Designing a minibinder for CSEP0359

The target is CSEP0359, a putative effector protein from Blumeria.

Target sequence: MKYFSIAAVALSVVTSASLHITDEGEIFQNGVRRPILNSNFRMSCLENTFYNENQILDFAQKAYRIIENSKSRLDRCTFDPFPKEVLYIYHIGKSQTQATGQISHYMIINFVGQFFAGFYQYQGNEGQVTKLCEFDEGTTFIFPGTLDDSAHSAK

Starting binder sequence: MSEEEKFQDEMFQDFFDYAETYFPPYAKEIEEFRAEYRKAKAAGASYEDLMKMGKKFLRKLEKLARQ

Backbone model:
């Protein structure tokens, strides 16, 4: 499998290549647990950019409807802490700093819309930079197979 | 093969990978559904219809796992 920058993924709606995402900050212990989307959850995608549990659930539902309705494609990724998961990325927002310029924010979900992580991307001096969004200290984690905050739930 | 057909095939590969990952004790039920899926697809079922079948099957697996 080849690695390539997220900027290429953002433009590569038609390619079969997928983005490879690493956990450089070791945010995911053991690699078998995903964050619980409860009131203790908050995600930070660089300075001054925060997402609470309700925003993430809402984005996951929107992403899952795309999977369900096949009106457009979600790009695939691989994510080192979860090497056997079938994972997709979904654009959730933007921010900007003077140092980085525009920053794009994404979430990682599986086939049923369970949330795994967020990441952000910007153009650095040596090419595109991809980094994981961080979780507030109070965030707790569960195994991926646990019911049920999945967006697939029956409606 | 068209891009749409390739996409739809990849989505159902993803469906089966998910089911096998999360419901390993139910490999027999998954294999039976795979046969049902292939039959419906060969009969010309739309992606929408196949996804409805898959969603219903996932709900069945979830109920079995709760027993």
């Amino acid at each position: 499998m080849k690695y390539f920058s997220i900027a290429a993924v953002a433009l590569s709606v038609v390619t079969s290549a997928s983005l490879h995402i690493t956990d450089e900050g070791e945010i995911f212990q053991n690699g078998v647990r995903r964050p619980i989307l409860n009131s203790n959850f908050r995600m930070s995608c660089l300075e001054n950019t925060f997402y609470n549990e309700n925003q993430i659930l809402d984005f996951a539902q929107k992403a899952y409807r795309i999977i369900e309705n096949s009106k457009s494609r979600l790009d695939r990724c691989t994510f080192d802490p979860f090497p056997k998961e079938v994972l997709y990325i979904y654009h959730i927002g933007k921010s900007q700093t003077q140092a980085t310029g525009q920053i794009s924010h994404y979430m990682i979900i599986n086939f049923v819309g369970q949330f795994f992580a967020g990441f952000y991307q910007y153009q650095g001096n040596e090419g595109q930079v991809t980094k994981l969004c961080e979780f507030d200290e109070g965030t707790t984690f569960i195994f991926p197979g646990t019911l049920d905050d999945s967006a697939h739930s029956a409606k | 093969m068209s891009e749409e057909e390739k996409f739809q095939d990849e989505m159902f590969q993803d469906f089966f990978d998910y089911a096998e990952t999360y419901f390993p004790p139910y490999a027999k039920e998954i294999e039976e559904f795979r046969a049902e899926y292939r039959k419906a697809k060969a009969a010309g079922a739309s992606y929408e219809d196949l996804m409805k079948m898959g969603k219903k099957f996932l709900r069945k697996l979830e109920k079995l796992a709760r027993q």

All structures and effects described here are computed predictions, not laboratory measurements.

What does T21G do to the starting design, which has no reliable placement on the target and so no known contacts for Thr21, in its first helix?

Prediction: Binding is predicted to improve greatly, and this becomes the best design so far. Gly21 makes no consistent contact, so the interface does not explain the gain. Removing the side chain may help the binder's helices settle together.

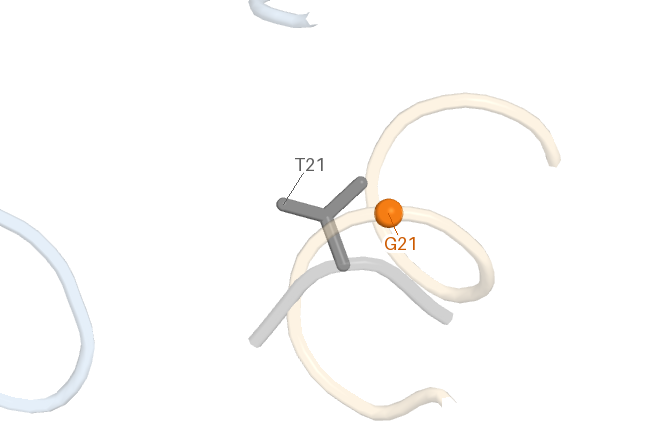
T21G, with no target residue near enough to draw; close-ups show old side chains in gray, new ones in orange and target residues in blue. The close-ups each come from a single predicted structure, whose polar contacts are dashed; some don't hold up in repeat predictions, and the text doesn't count them.

What about M51N with R66Y, in the binder's third helix? Met51 rests against the target's Glu68 and Phe111, and Arg66 forms a salt bridge with its Asp148.

Prediction: The design underperforms badly in silico and has no reliable placement. Losing a nonpolar contact, a charge pair or both could be responsible.

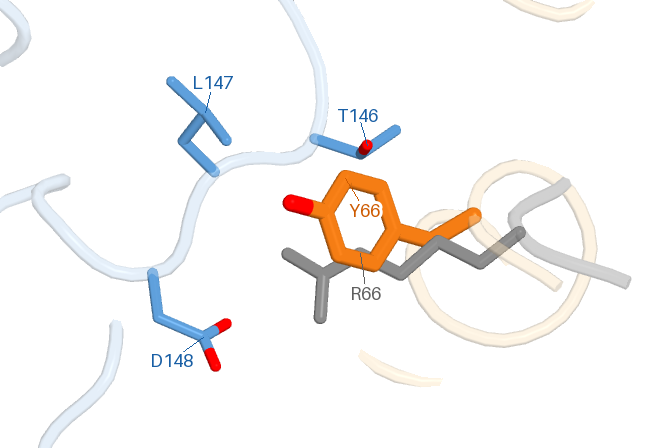
R66Y overlaid on the earlier pose, near target Thr146, Leu147 and Asp148.

What happens with M51R alone, replacing the methionine that lies against the target's Glu68 and Phe111?

Prediction: It is predicted to impair binding severely, leaving the binder's position uncertain. In this design, methionine's nonpolar contact with Phe111 may be hard to replace with a charged side chain.

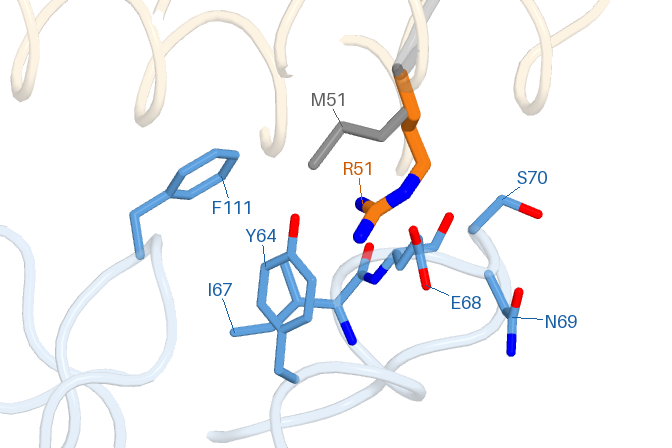
M51R overlaid on the earlier pose, near target Ile67, Glu68 and Phe111.

And R66S alone, at the arginine paired with the target's Asp148?

Prediction: This design falls far behind in silico. Ser66 has no lasting contact, while the binder's Lys55 gains contact with target Glu68 and its Tyr47 leaves target Asn69. Serine is short and neutral, so the lost salt bridge is the likely cause.

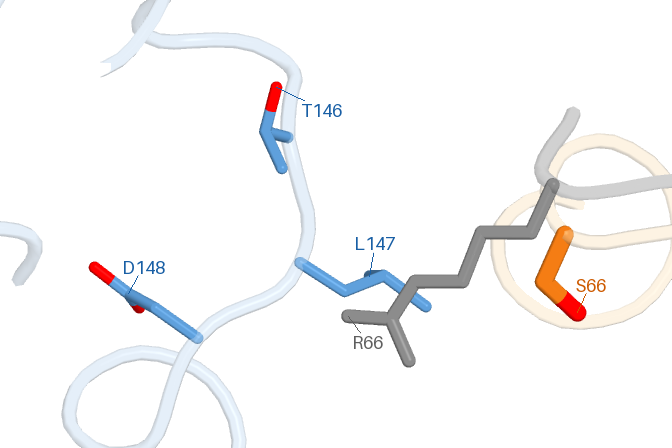
R66S near target Thr146, Leu147 and Asp148.

How does R38E with E62A fare? Arg38, in the binder's second helix, has no regular target contact, while Glu62, in the third, hydrogen-bonds to the target's His152.

Prediction: The pair is predicted to impair binding heavily, and no dependable pose emerges. Alanine cannot keep the hydrogen bond, but the charge reversal at position 38 could also unsettle the binder.

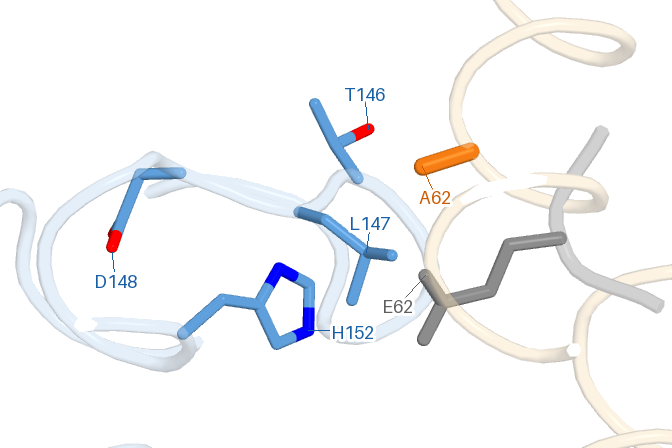
E62A near target Leu147, Asp148 and His152.

What follows from E4R, D17P and L58E together? In the binder's first helix, Glu4 grazes target Ser70 and Asp17 grazes Val86; in the third, Leu58 brushes target Val112 and His152.

Prediction: The design underperforms by a wide margin in silico and cannot be placed reliably. Proline tends to break helices, and a charge replacing leucine may disturb the binder's core, though no mutation can be singled out.

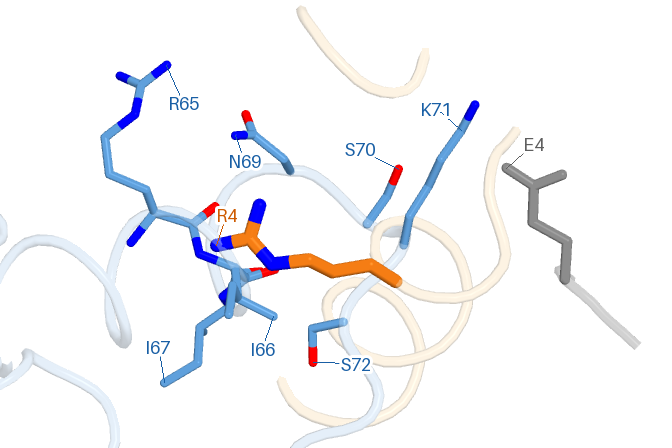
E4R overlaid on the earlier pose, near target Asn69, Ser70 and Lys71.

What is the effect of Y26L, at a binder loop tyrosine with no consistent target contact?

Prediction: A large loss of binding is predicted, with no trustworthy pose. Target contacts do not account for it; the ring may support the binder's own fold.

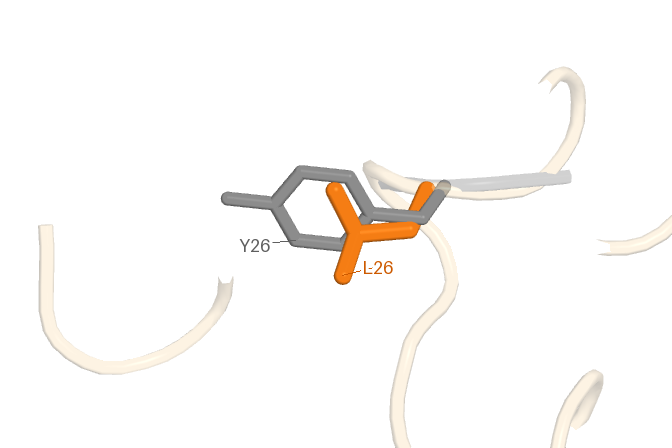
Y26L overlaid on the earlier pose, with no target residue near enough to draw.

What about F7N, M11Y and D17E along the binder's first helix? Phe7 lies against the target's Ser70, Ser72 and Arg73, Met11 touches its Ile67, and Asp17 grazes its Val86.

Prediction: This design strongly outperforms the best design so far in silico, and all three mutations carry forward. Asn7 keeps the old contacts and hydrogen-bonds to the Ser70 backbone, which suits this polar target loop. Tyr11 spreads across the target's Ile67, Glu68 and Phe111. The longer Glu17 leans on Val86 and reaches a salt bridge with target Arg76. The binder's Asp14 also gains a salt bridge with target Arg73, though its Arg59 loses a hydrogen bond to the target's His152 backbone. Any of the three could drive the gain.

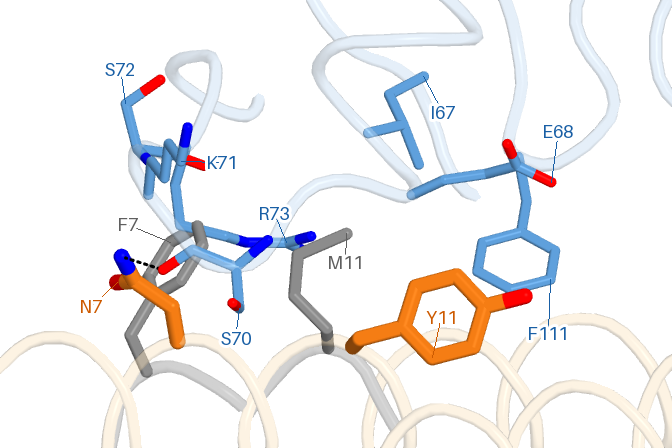
F7N and M11Y near target Ile67, Glu68, Ser70, Arg73 and Phe111.

How do Y11F, D14E and Y18M fare in the same helix? Tyr11 covers target Ile67, Glu68 and Phe111. Asp14 pairs with target Arg73 and Arg76, hydrogen-bonds to Tyr88 and touches Val86 and Phe111. Tyr18 sits on target Val86, Phe111 and Val112.

Prediction: They are predicted to impair binding substantially. Phe11 and Glu14 keep their predecessors' partners, and Met18 trades Val112 for target Leu147. Such similar contacts leave the drop unexplained, although exact shape may matter on this patch.

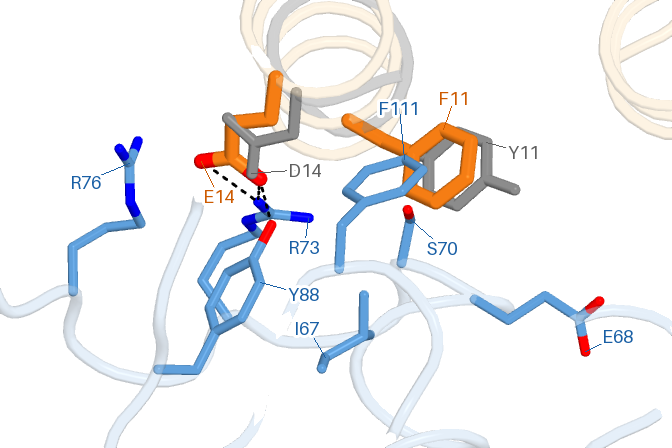
D14E and Y11F near target Ile67, Arg73, Arg76, Tyr88 and Phe111.

What does A40L with M51R do? Ala40, in the binder's second helix, has no regular target contact, and Met51 now touches just the target's Glu68.

Prediction: The pair is predicted to improve binding, giving a new best design so far. Leu40 stays off the interface, while Arg51 adds a salt bridge with Glu68. The binder's Glu10 gains contact with target Arg73, and its Tyr47 hydrogen-bonds to target Ser70 as its Glu4 and Gln8 let go of that residue. M51R did poorly earlier, so context matters. Perhaps methionine is dispensable now that Tyr11 covers target Phe111, or perhaps Leu40 steadies the fold.

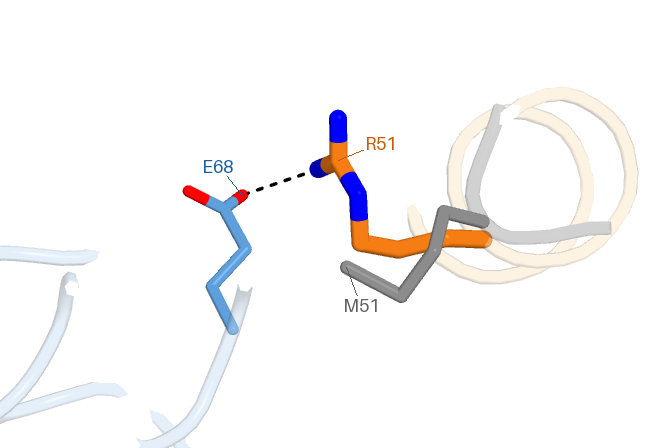
M51R beside target Glu68.

What happens with R59H, where Arg59 in the binder's third helix has no lasting target contact?

Prediction: Predicted binding is essentially unchanged, and the mutation is not kept. His59 also stays clear of the target, which probably explains why the swap is tolerated.

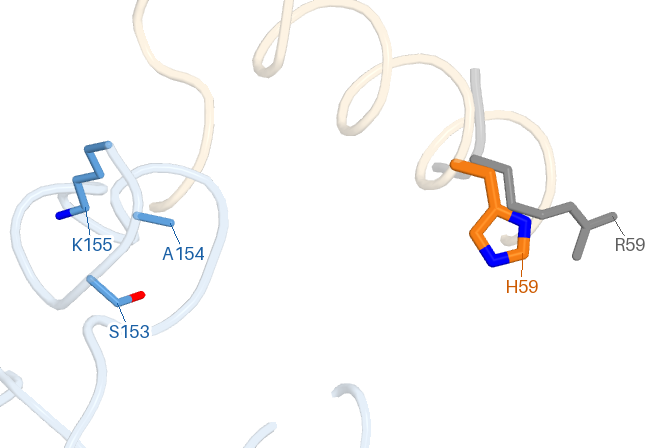
R59H near target Ser153, Ala154 and Lys155.

What about Y22F with R66D? Tyr22, in the binder's first helix, rests on target Glu85, Pro144 and Gly145 and hydrogen-bonds to Glu85 and the Pro144 backbone. Arg66 pairs with target Asp148.

Prediction: The design underperforms in silico. Lacking the hydroxyl, Phe22 loses the hydrogen bonds and merely skims Glu85 and Pro144. Asp66, now sharing the charge of Asp148, makes no consistent contact. Both losses plausibly contribute.

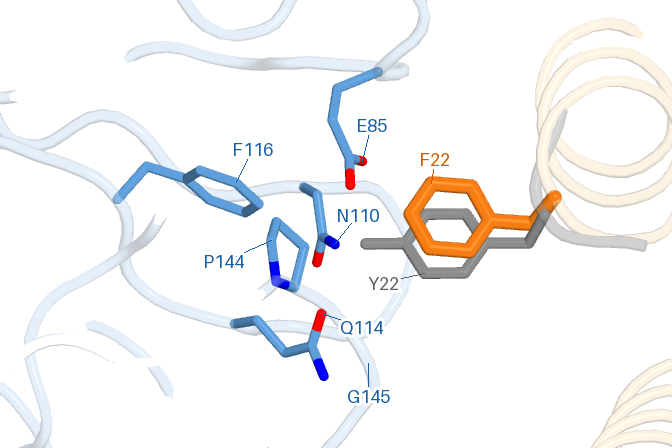
Y22F near target Glu85, Pro144 and Gly145.

How does the binder respond to Y11W, E17Y and R59W? Tyr11 covers target Ile67, Glu68 and Phe111, Glu17 pairs with target Arg76 and touches Val86, and Arg59 has no regular contact.

Prediction: Predicted binding is sharply impaired. Trp11 keeps the same partners, Tyr17 retains Val86 but forfeits the salt bridge, and Trp59 grazes target His152. The binder's Asn7, Glu10 and Tyr47 also lose contacts with the target's Ser70 to Arg73 loop. The missing charge, crowding by larger rings or both may be to blame.

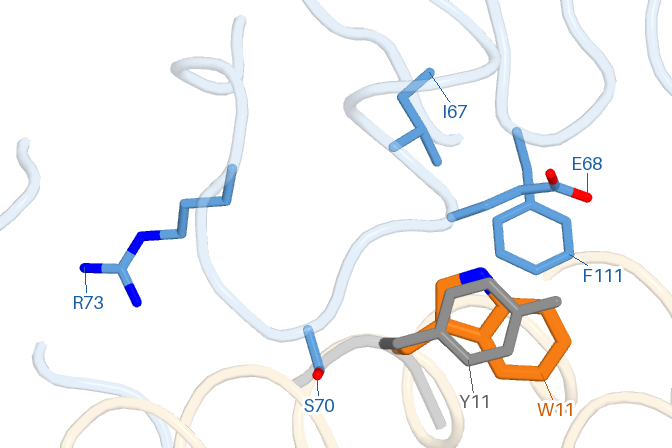
Y11W near target Ile67, Glu68 and Phe111.

What do E4Y and E10K do in the binder's first helix, where Glu4 brushes target Ser70 and Glu10 forms a salt bridge with target Arg73?

Prediction: In silico, the design underperforms markedly. Tyr4 settles against Ser70, and the binder's Tyr47 loses its hydrogen bond there. Lys10 still touches Arg73 but sets like charges together, a plausible though untested cause.

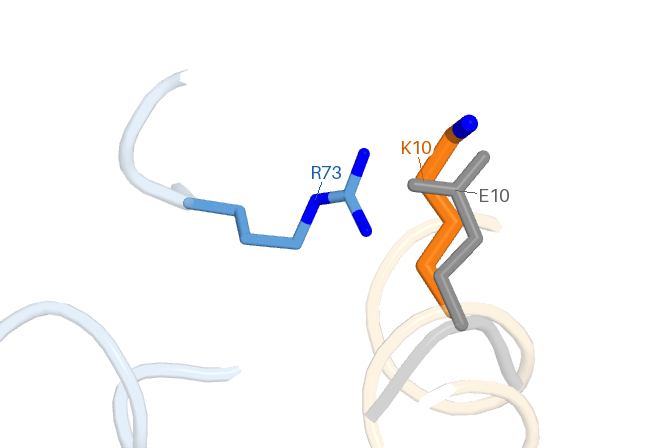
E10K beside target Arg73.

What comes of N7D with Y47T? The binder's Asn7 hydrogen-bonds to the backbone of target Ser70 and Lys71 and touches Ser70, Ser72 and Arg73. Tyr47, in the third helix, lies on target Asn69 and Ser70 and hydrogen-bonds to Ser70 and the Glu68 backbone.

Prediction: The pair is predicted to impair binding greatly. Asp7 touches only Ser70, and Thr47 loses hold of the target. The binder's Arg51 swaps its salt bridge for hydrogen bonds along the target's Glu68 to Ser70 stretch. Aspartate lacks asparagine's hydrogen-bond donor and threonine lacks tyrosine's reach, so both may weaken the grip.

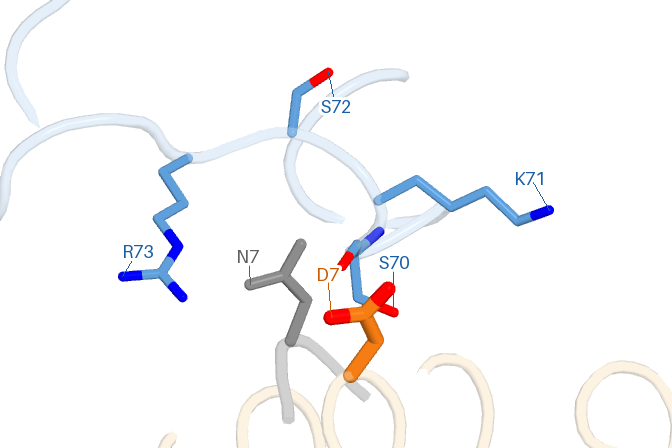
N7D near target Ser70, Lys71, Ser72 and Arg73.

And N7Q with R51H, where the binder's Asn7 holds the backbone of target Ser70 and Lys71 and its Arg51 pairs with target Glu68?

Prediction: This design also underperforms in silico. Gln7 shifts its hydrogen bonding to the target's Ser72 backbone, and His51 touches Glu68 without a salt bridge. The longer amide may fit the loop less well, and the mostly neutral histidine may be a poorer partner for glutamate.

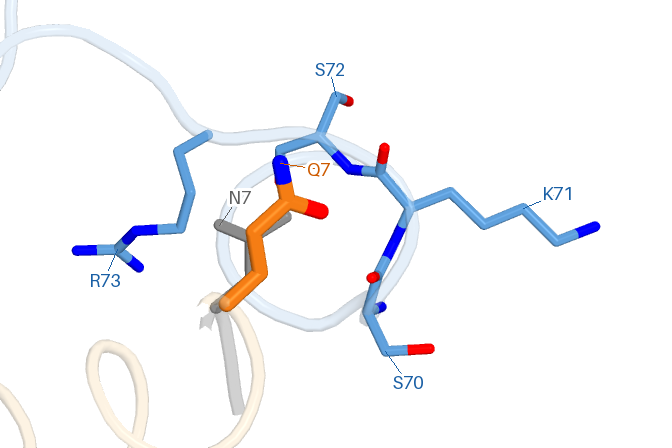
N7Q near target Ser70, Lys71, Ser72 and Arg73.

The best design overall carries F7N, M11Y, D17E, T21G, A40L and M51R. It far outperforms the start in silico and has a confidently modelled interface.

Final binder sequence: MSEEEKNQDEYFQDFFEYAEGYFPPYAKEIEEFRAEYRKLKAAGASYEDLRKMGKKFLRKLEKLARQ

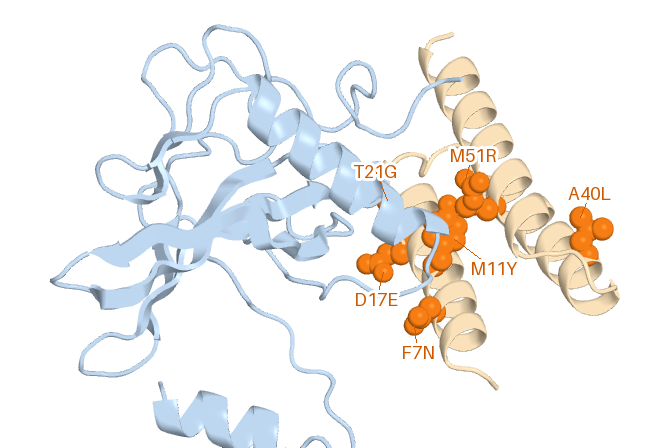
The final complex, with the target pale blue, the binder pale orange and side chains that differ from the start as orange spheres.

What does this target want from a binder?

The predictions favor an interface carried by the first and third helices. Acidic binder residues Glu10, Asp14 and Glu17 meet the target's Arg73 and Arg76, while basic Arg51 and Lys55 meet its Glu68, and Arg66 its Asp148. The binder's aromatic Tyr11, Phe15 and Tyr18 gather around target Phe111, and its Glu62 rests on target Leu147. Target loops appear to prefer hydrogen-bond donors of the right reach: Asn7 and Tyr47 around Ser70, and Tyr22 at Glu85 and Pro144. Away from the interface, the predictions favor Gly21 and Tyr26.

They argue against removing or reversing the paired charges, putting proline in the first helix, or assuming that similar side chains are interchangeable. Much of this rests on mutations tried in groups, and arginine at binder position 51 is favored only alongside other changes.